Q: The target is holin from Staphylococcus chromogenes: MAKKDNSTLSAVSFVLSSATVAIDSYNESQFNNKNKQLNYLSLGIGVSDMLLDFYLTFGAKSGIAKAWSLLSLGRQLKASLERYKTIKAS

The starting antibody Fv, numbered sequentially along each chain, is: VH: EVQLQQSGAELVKAGASVKLSCPASGLTLKDHFVHWVKQRPEQGLEWIGRIYPDIGYKKFDPKFQGKATITADTSSNTAYLQLSSLTSEDTAVYYCARQDEPDLVYWGQGTTLTVSS VL: DIQMTQSSSSFSVSLGDRVTITCKATEDIYEWLAWYQQKPGSAPRLLISGASTLQTGVPSRFSGSGSGKDYTLSITSLQTEDVATYYCQQTLDSLLTFGGGTKLEIK

Modelled complex:
């Protein structure tokens, strides 16, 4: 996995990223970003994309870069939790 | 000497394609993310995307899908940016940069692309 | 995605001034923020990593601070060579984003 072209998995990540952008644009134009279900959906897809990025790159990184990737993942998960709380409270 | 020595300025007609190169010397690209950044005249920096050359994993800002293709050749230690269906909006300086986690530490000097009608 | 806003596009400054440049994120970014300096005709140069860590070779008159959504770059005793455009960039999300830039101009 780490030593071959991951074009299929790159395409999956692109679809996930594009979906969040499209959902957020639709929520903005039609609901002024207030549709909770669209906000939850965008969040869920974003977390899935984040985990895919981590999975695809972690094994290929050096030990120091692996440490940075773990810190980044932890902070991204925390950011996602705060986004969830914000949606819930709105 | 550590550097990303980007290809020279390009003047290209609208509708054509161009492939910009980012050969590296004194540093390896295959095990680092290599990023491409666009800067239109008198404008700010705009992230295009990145590639991890060893595994070919890439990610783009969705607005560049279909416009930009990022590739790399690990044997020549070179990253590439191809831009298709050029319009005047593509006239810009294009930078490549190697990421040393978490930041973009090594930058090329930029390649100026001018798109003529 | 995370958007970065630098509310001032330019500042008119005098040599020796203390200058403060601000950058605001749409979401908390937990100090995963970089500052870059770009002089005309040159590539950007990384100044500050992790909101506050100066890079090797960057003069000590530069400093970074902030947390949550709000970050600042400060230059004490502005020098001629500090006249440039400054960009913030969040490094938390894999879809990287830059602020719009703040250009320093001599009065």
């Amino acid at each position: 996995m780490a030593k071959k072209d991951n074009s299929t998995l790159s395409a999956v990540s692109f679809v996930l990223s594009s979906a969040t952008v499209a959902i957020d644009s639709y929520n903005e134009s039609q609901f002024n970003n207030k549709n909770k279900q669209l906000n939850y959906l965008s969040l869920g897809i974003g977390v899935s994309d984040m985990l895919l990025d981590f999975y695809l790159t972690f094994g290929a990184k050096s030990g120091i870069a692996k440490a940075w990737s773990l810190l980044s993942l932890g902070r991204q998960l925390k950011a996602s939790l705060e986004r969830y709380k914000t949606i819930k409270a709105s | 000497e550590v550097q990303l020595q980007q290809s020279g300025a390009e003047l290209v007609k609208a509708g054509a394609s161009v492939k910009l190169s980012c050969p590296a010397s004194g540093l390896t690209l295959k095990d680092h993310f290599v990023h491409w950044v666009k800067q239109r005249p008198e404008q700010g920096l705009e992230w295009i995307g990145r590639i991890y050359p060893d595994i070919g994993y890439k990610k783009f800002d969705p607005k560049f899908q279909g416009k930009a293709t990022i590739t790399a050749d690990t044997s020549s230690n070179t990253a590439y940016l191809q831009l298709s269906s050029l319009t005047s909006e593509d006239t810009a300086v294009y930078y490549c940069a190697r990421q040393d986690e978490p930041d973009l530490v090594y930058w090329g000097q930029g390649t100026t692309l001018t798109v003529s009608s | 995605d995370i958007q970065m806003t630098q509310s001032s596009s330019s500042f008119s400054v005098s040599l020796g001034d203390r200058v403060t440049i601000t950058c605001k994120a749409t979401e908390d970014i937990y100090e995963w923020l970089a500052w870059y300096q770009q002089k005309p005709g040159s590539a950007p140069r990384l100044l500050i990593s992790g909101a506050s860590t100066l890079q090797t070779g960057v003069p000590s008159r530069f400093s970074g601070s902030g947390s949550g959504k709000d970050y600042t770059l400060s230059i004490t005793s502005l020098q001629t060579e500090d006249v440039a455009t400054y960009y913030c960039q969040q490094t938390l999300d894999s879809l990287l984003t830059f602020g719009g830039g703040t250009k320093l101009e001599i009065k």

A: All structures and binding outcomes here are computed predictions, not assay results.

Q: The first round is heavy-chain G56S + light-chain D28P. Gly56, in CDR-H2, grazes target Asp5 and Ser10; Asp28, in CDR-L1, has no steady contact. Does this reduce predicted affinity?

A: No, it stays about the same, and the parent is kept. Ser56 also brushes target Asn6, and Pro28 brushes target Ala79, probably too lightly to matter.

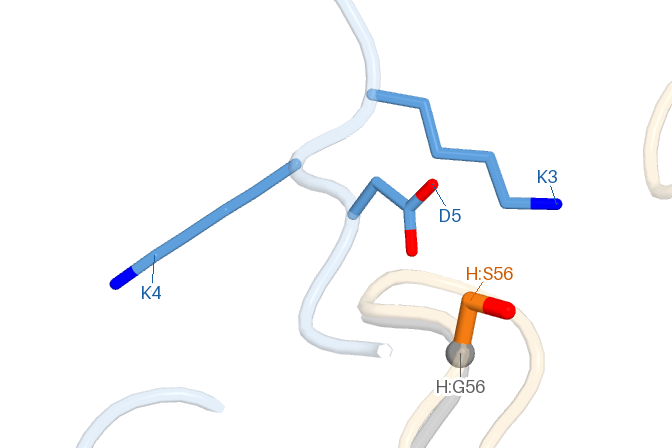
Heavy-chain G56S near target Lys3, Lys4 and Asp5, with the old side chain gray, the new orange and target residues blue. The close-ups each come from a single predicted structure, whose polar contacts are dashed; some don't hold up in repeat predictions, and the text doesn't count them.

Q: Heavy-chain D54E changes a CDR-H2 residue that skims target Ala2 and Lys3. What happens to predicted affinity?

A: It holds steady, so the parent stays. Glu54 skims target Ala60 instead, keeping the charge and remaining peripheral.

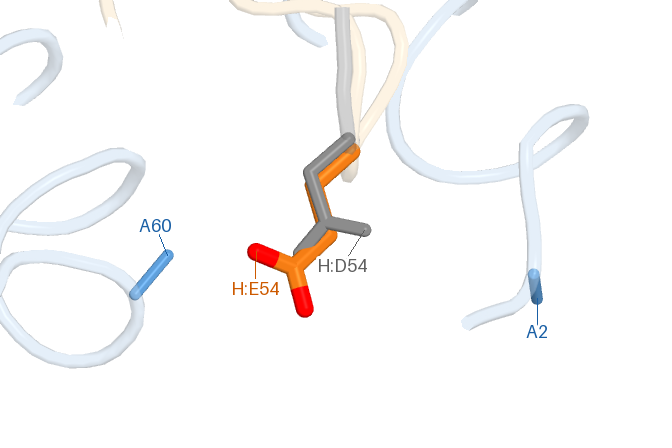
Heavy-chain D54E with target Ala2 and Ala60.

Q: Heavy-chain Lys59, in CDR-H2, hydrogen-bonds to target Ser13 and forms salt bridges with target Asp49 and Asp53. Is predicted binding preserved in K59N?

A: No, it falls sharply, and the replacement is dropped. The variant cannot be placed reliably on the target. Short, neutral asparagine presumably cannot satisfy that acidic patch.

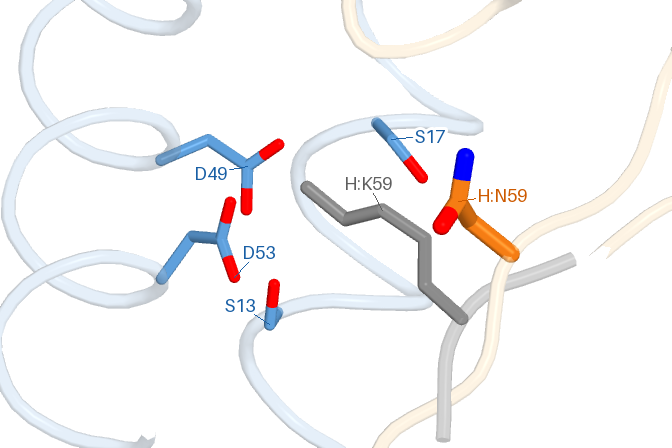
Heavy-chain K59N with target Ser13, Ser17, Asp49 and Asp53.

Q: Next is heavy-chain F33L + Y52H + Y57L with light-chain D28S. Phe33 rests on target Thr57, and Tyr52 on target Ala60 and Lys61, bonding to Ala60's backbone. Tyr57 hydrogen-bonds to target Ser13 and Asp53 and contacts Ser10, Leu56 and Thr57. Asp28 is free. Positive, negative or null?

A: Null, by prediction, so the parent remains. Leu33 loses contact, His52 keeps the backbone bond, Leu57 meets target Leu9 and Leu56, and Ser28 grazes target Ala79 and Glu82. Heavy-chain Lys59 loses target Asp53, while light-chain Tyr30 and Leu92 gain hydrogen bonds. Gains and losses may cancel.

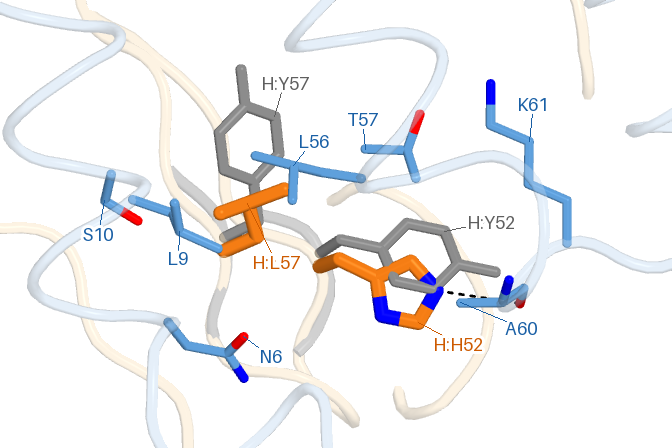
Heavy-chain Y57L + Y52H with target Leu9, Leu56, Ala60 and Lys61.

Q: Take heavy-chain R50K with light-chain E27N + L92R + L95F. Arg50 grazes target Asp53, Glu27 pairs with target Arg83, Leu92 lies against target Arg75 and Gln76, and Leu95 against target Ser17. How does predicted binding change?

A: It erodes, and the set is discarded. Lys50 still grazes target Asp53, but Asn27 and Phe95 disengage, Arg92 makes only glancing contacts, and heavy-chain Lys59 loses target Asp53. Removing an acid and adding a base probably suits this arginine-bearing surface poorly.

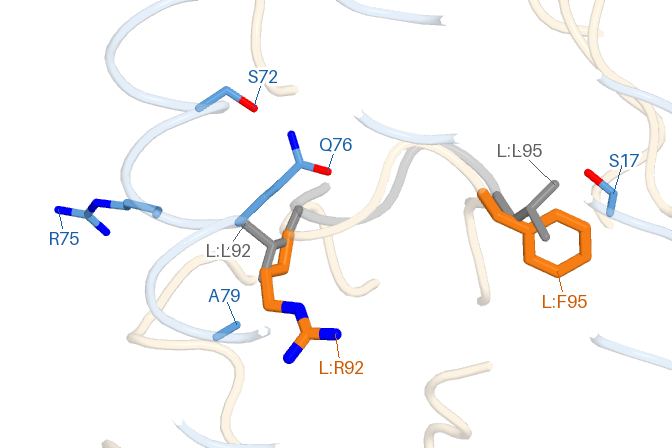
Light-chain L92R + L95F with target Ser17, Ser72, Arg75 and Gln76.

Q: In heavy-chain K58I + D103N, Lys58 bonds through its backbone to target Ser10, while Asp103, in CDR-H3, has no steady contact. Would predicted binding be unaffected?

A: No, it rises, and this becomes the parent. Ile58 keeps the backbone bond and Asn103 stays off the target. The contacts do not explain the gain.

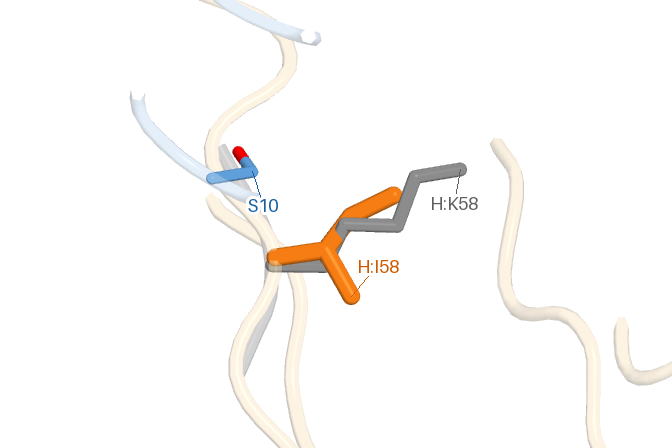
Heavy-chain K58I with target Ser10.

Q: Now heavy-chain I55L + I58P + E101D with light-chain L92T. Ile55 touches target Thr57; the backbones of Ile55 and Ile58 bond to target Asn6 and Ser10, respectively. Glu101 pairs with target Lys61 and contacts Ala65 and Trp68. Leu92 meets target Arg75 and Gln76. Does this reduce predicted affinity?

A: No, it is about level, and the parent stays. Leu55 and Thr92 make only faint contacts, Pro58 has no steady one, and the shorter Asp101 keeps just target Ala65. New contacts may compensate: heavy-chain Phe33 reaches target Lys61, and heavy-chain Gln65 bonds to target Ser18.

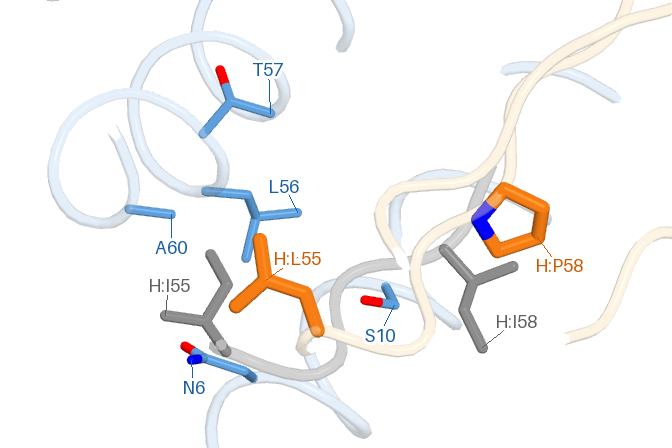
Heavy-chain I55L + I58P with target Asn6, Ser10, Leu56 and Thr57.

Q: Consider heavy-chain F33L + R50H + Y57R with light-chain Y30D. Phe33 touches target Thr57, Arg50 now pairs with target Asp53, Tyr57 bonds to target Ser13 and Asp53, and Tyr30 covers target Arg75 and Ala79. What happens to predicted affinity?

A: It falls steeply, with no dependable bound arrangement, so the parent stands. Losing aromatic packing on both chains along with a salt bridge may be too much, though no single replacement can be blamed.

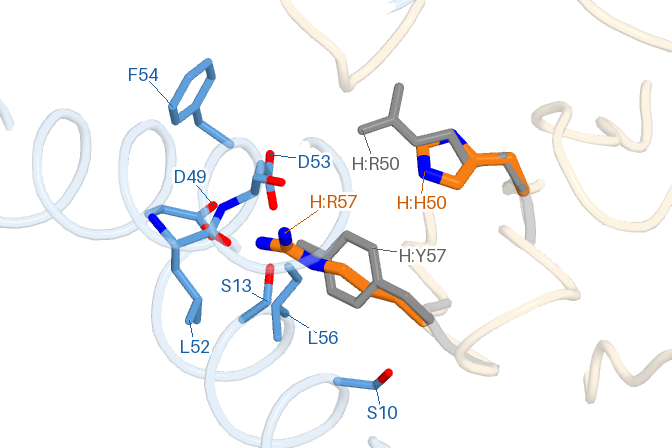
Heavy-chain Y57R + R50H, laid onto the parent's pose, with target Ser13, Asp49, Asp53 and Leu56.

Q: Heavy-chain Tyr52 contacts target Ala60 and Lys61, bonding to Ala60's backbone, and Gly56 skims target Asn6 and Ser10. Is predicted binding preserved in Y52R + G56R?

A: No, it is greatly reduced, and both are dropped. Arg52 keeps only the backbone bond. Arg56 pairs with target Asp5, but CDR-H3 loses its packing on target Trp68. Bulky positive side chains near the target's lysines may displace the binder.

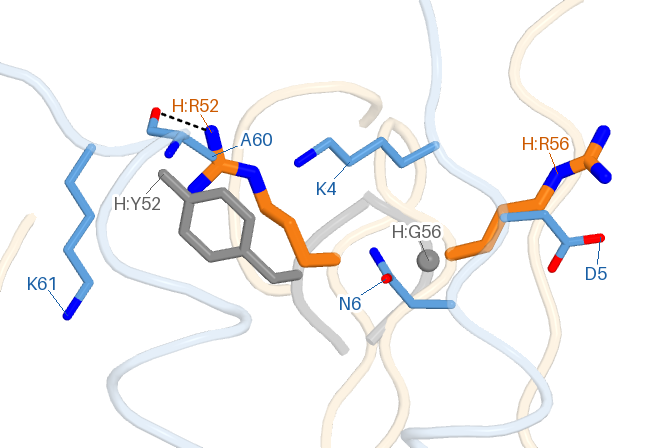
Heavy-chain G56R + Y52R with target Lys4, Asp5, Ala60 and Lys61.

Q: Heavy-chain F33L + G56K alters the ring on target Thr57 and that same lightly touching glycine. How does it rate for predicted affinity?

A: Negative, most likely, so the parent stays. Leu33 disengages, Lys56 only skims target Asn6 and Ser10, and light-chain Tyr30 loses target Arg75. Either the missing ring or the added charge could be responsible.

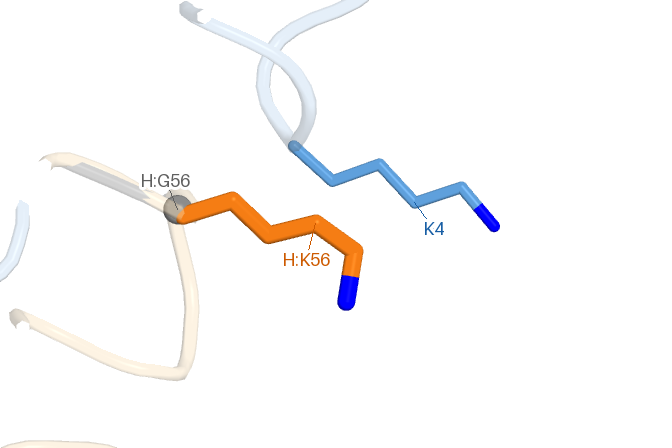
Heavy-chain G56K with target Lys4.

Q: Heavy-chain Y57L now comes alone. Tyr57 bonds to target Ser13 and Asp53 and contacts Ser10, Leu56 and Thr57. How does predicted binding change?

A: It gets a large boost, giving a new parent. Leu57 sits against target Ser10 and Asp53 without those hydrogen bonds. Heavy-chain Tyr52 moves from target Ala60 to Thr57, and heavy-chain Ile55 switches its backbone bond from target Asn6 to Ser10. A smaller side chain may let CDR-H2 settle better. In round four, the accompanying replacements or the different parent may have masked this benefit.

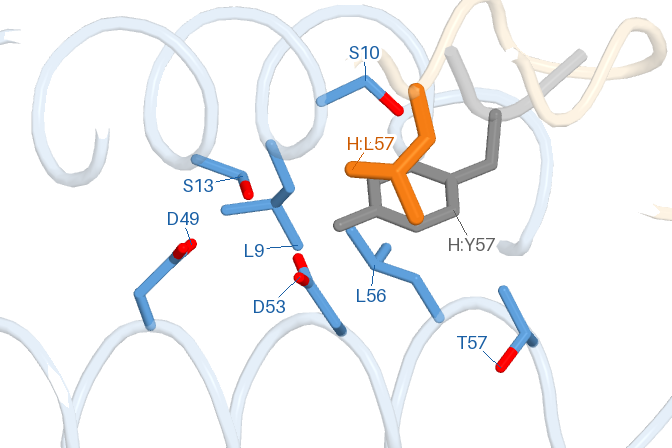
Heavy-chain Y57L with target Ser10, Ser13, Asp53 and Leu56.

Q: Light-chain Asp93, in CDR-L3, only just reaches target Arg83. Would D93E leave predicted binding unaffected?

A: No, it drops, and the parent is retained. The longer Glu93 forms a salt bridge with target Arg83, so the contacts do not explain the loss.

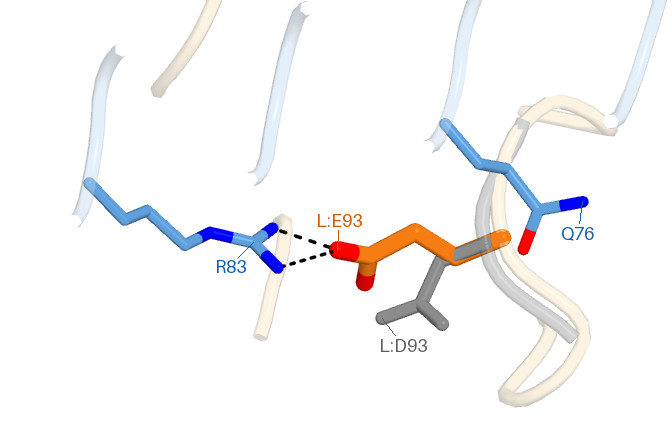
Light-chain D93E with target Gln76 and Arg83.

Q: Heavy-chain Pro102, in CDR-H3, rests against target Trp68. Does P102S reduce predicted affinity?

A: Yes, greatly, so proline stays. Ser102 loses the contact, heavy-chain Glu101 loses its bridge to target Lys61, and light-chain Tyr30 leaves target Arg75. Proline probably both shapes the loop and offers the tryptophan a nonpolar face.

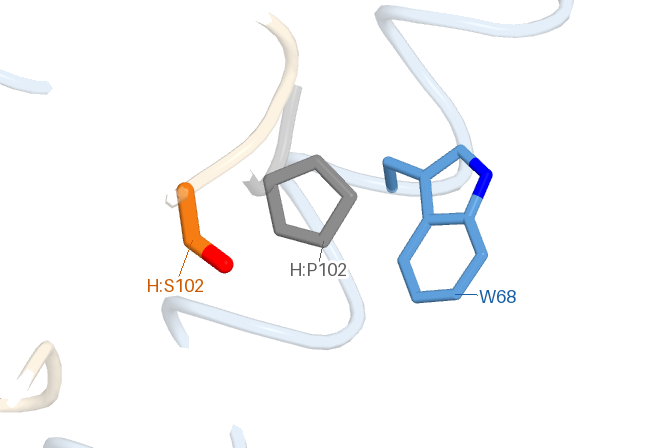
Heavy-chain P102S with target Trp68.

Q: Next is heavy-chain H32Y + D54E with light-chain D93E + L95P. Asp93 grazes target Arg83; the others have no steady contact in this parent. What happens to predicted affinity?

A: It rises, and the whole set is carried forward. Glu93 pairs with target Arg83, while Tyr32, Glu54 and Pro95 stay off the target. Light-chain Glu31 and the Tyr30 backbone now bond to target Arg75, although heavy-chain Arg50 loses target Asp53. Since D93E alone was unfavorable and D54E neutral, the gain may reflect loop reshaping by the combination.

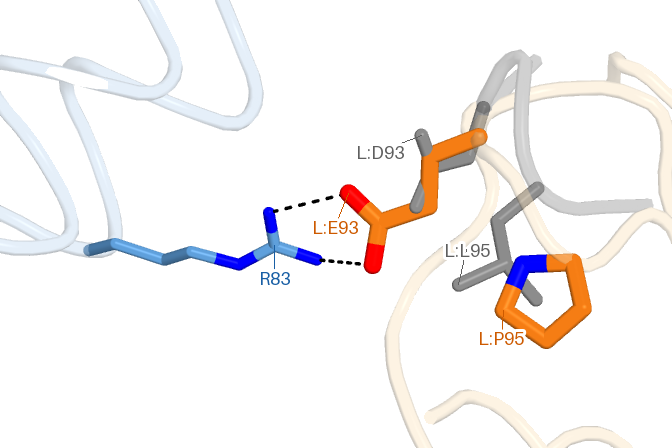
Light-chain D93E + L95P with target Arg83.

Q: Heavy-chain Gly56 skims target Ser10, and Val105, in CDR-H3, has no steady contact. Is predicted binding preserved in G56D + V105T?

A: Yes, essentially, and the parent stays. Asp56 likewise skims target Ser10, and Thr105 remains free. Position 56 seems to tolerate small polar or acidic residues.

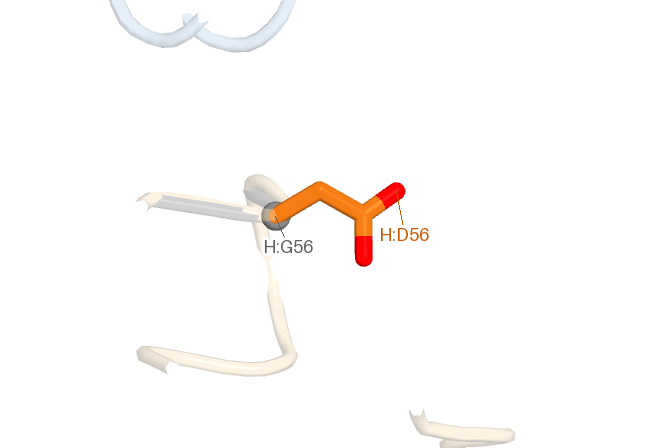
Heavy-chain G56D, with no target residue close enough to draw.

Q: Take heavy-chain Y52L + I55V + L57V with light-chain Y30S. Tyr52 contacts target Thr57, Ile55 target Asn6, Ser10 and Leu56, and Leu57 target Ser10 and Asp53. Tyr30 spans target Arg75, Lys78 and Ala79. Positive, negative or null?

A: Negative, by prediction, so none is kept. Leu52 holds target Thr57, but Val55 loses its backbone bond, Val57 shifts to target Leu56 and Thr57, and Ser30 retains only target Arg75. Heavy-chain Lys59 loses target Asp53 as Arg50 regains it. Shrinking these side chains together probably loosens the fit.

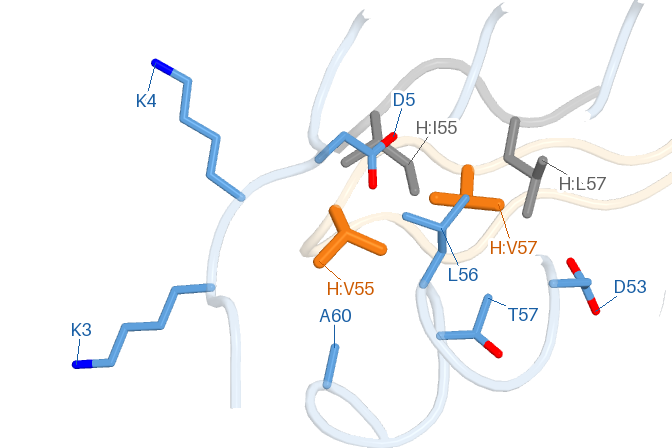
Heavy-chain L57V + I55V with target Lys4, Asp53, Leu56 and Thr57.

Q: Which design is best overall?

A: The round-fourteen design, predicted to bind far better than the start, with a confidently modelled interface. It carries heavy-chain H32Y + D54E + Y57L + K58I + D103N and light-chain D93E + L95P: VH: EVQLQQSGAELVKAGASVKLSCPASGLTLKDYFVHWVKQRPEQGLEWIGRIYPEIGLIKFDPKFQGKATITADTSSNTAYLQLSSLTSEDTAVYYCARQDEPNLVYWGQGTTLTVSS VL: DIQMTQSSSSFSVSLGDRVTITCKATEDIYEWLAWYQQKPGSAPRLLISGASTLQTGVPSRFSGSGSGKDYTLSITSLQTEDVATYYCQQTLESPLTFGGGTKLEIK

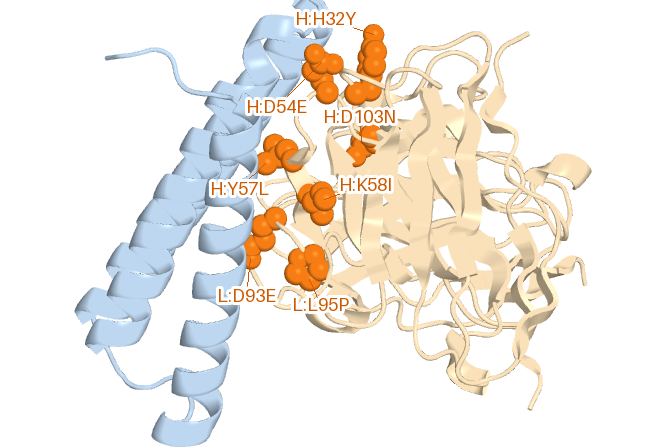
The final complex, target pale blue and binder pale orange, with side chains that differ from the start as orange spheres.

Q: What does this target want from a binder?

A: On the heavy chain, the predictions most clearly favor a long, positive Lys59 facing target Asp49 and Asp53, leucine rather than tyrosine at 57, and a rigid Pro102 against target Trp68. Phe33 and Tyr52 on target Thr57, Ile55 on target Asn6 and Leu56, and Glu101 on target Lys61 complete that side, though some variants tolerate changes there.

On the light chain, the favored design uses aromatic Tyr30 and Trp32, with nonpolar Leu92, along the target helix from Trp68 to Ala79. Acidic Glu31 meets target Arg75, and Glu27 and Glu93 meet target Arg83, although Glu93 appears in an improved design only in combination.

The predictions argue against asparagine at heavy-chain 59 and serine at 102 and, less certainly, against long positive residues at heavy-chain 52 and 56 or light-chain 92, or shrinking several packing residues together. An extra salt bridge alone does not guarantee better predicted binding.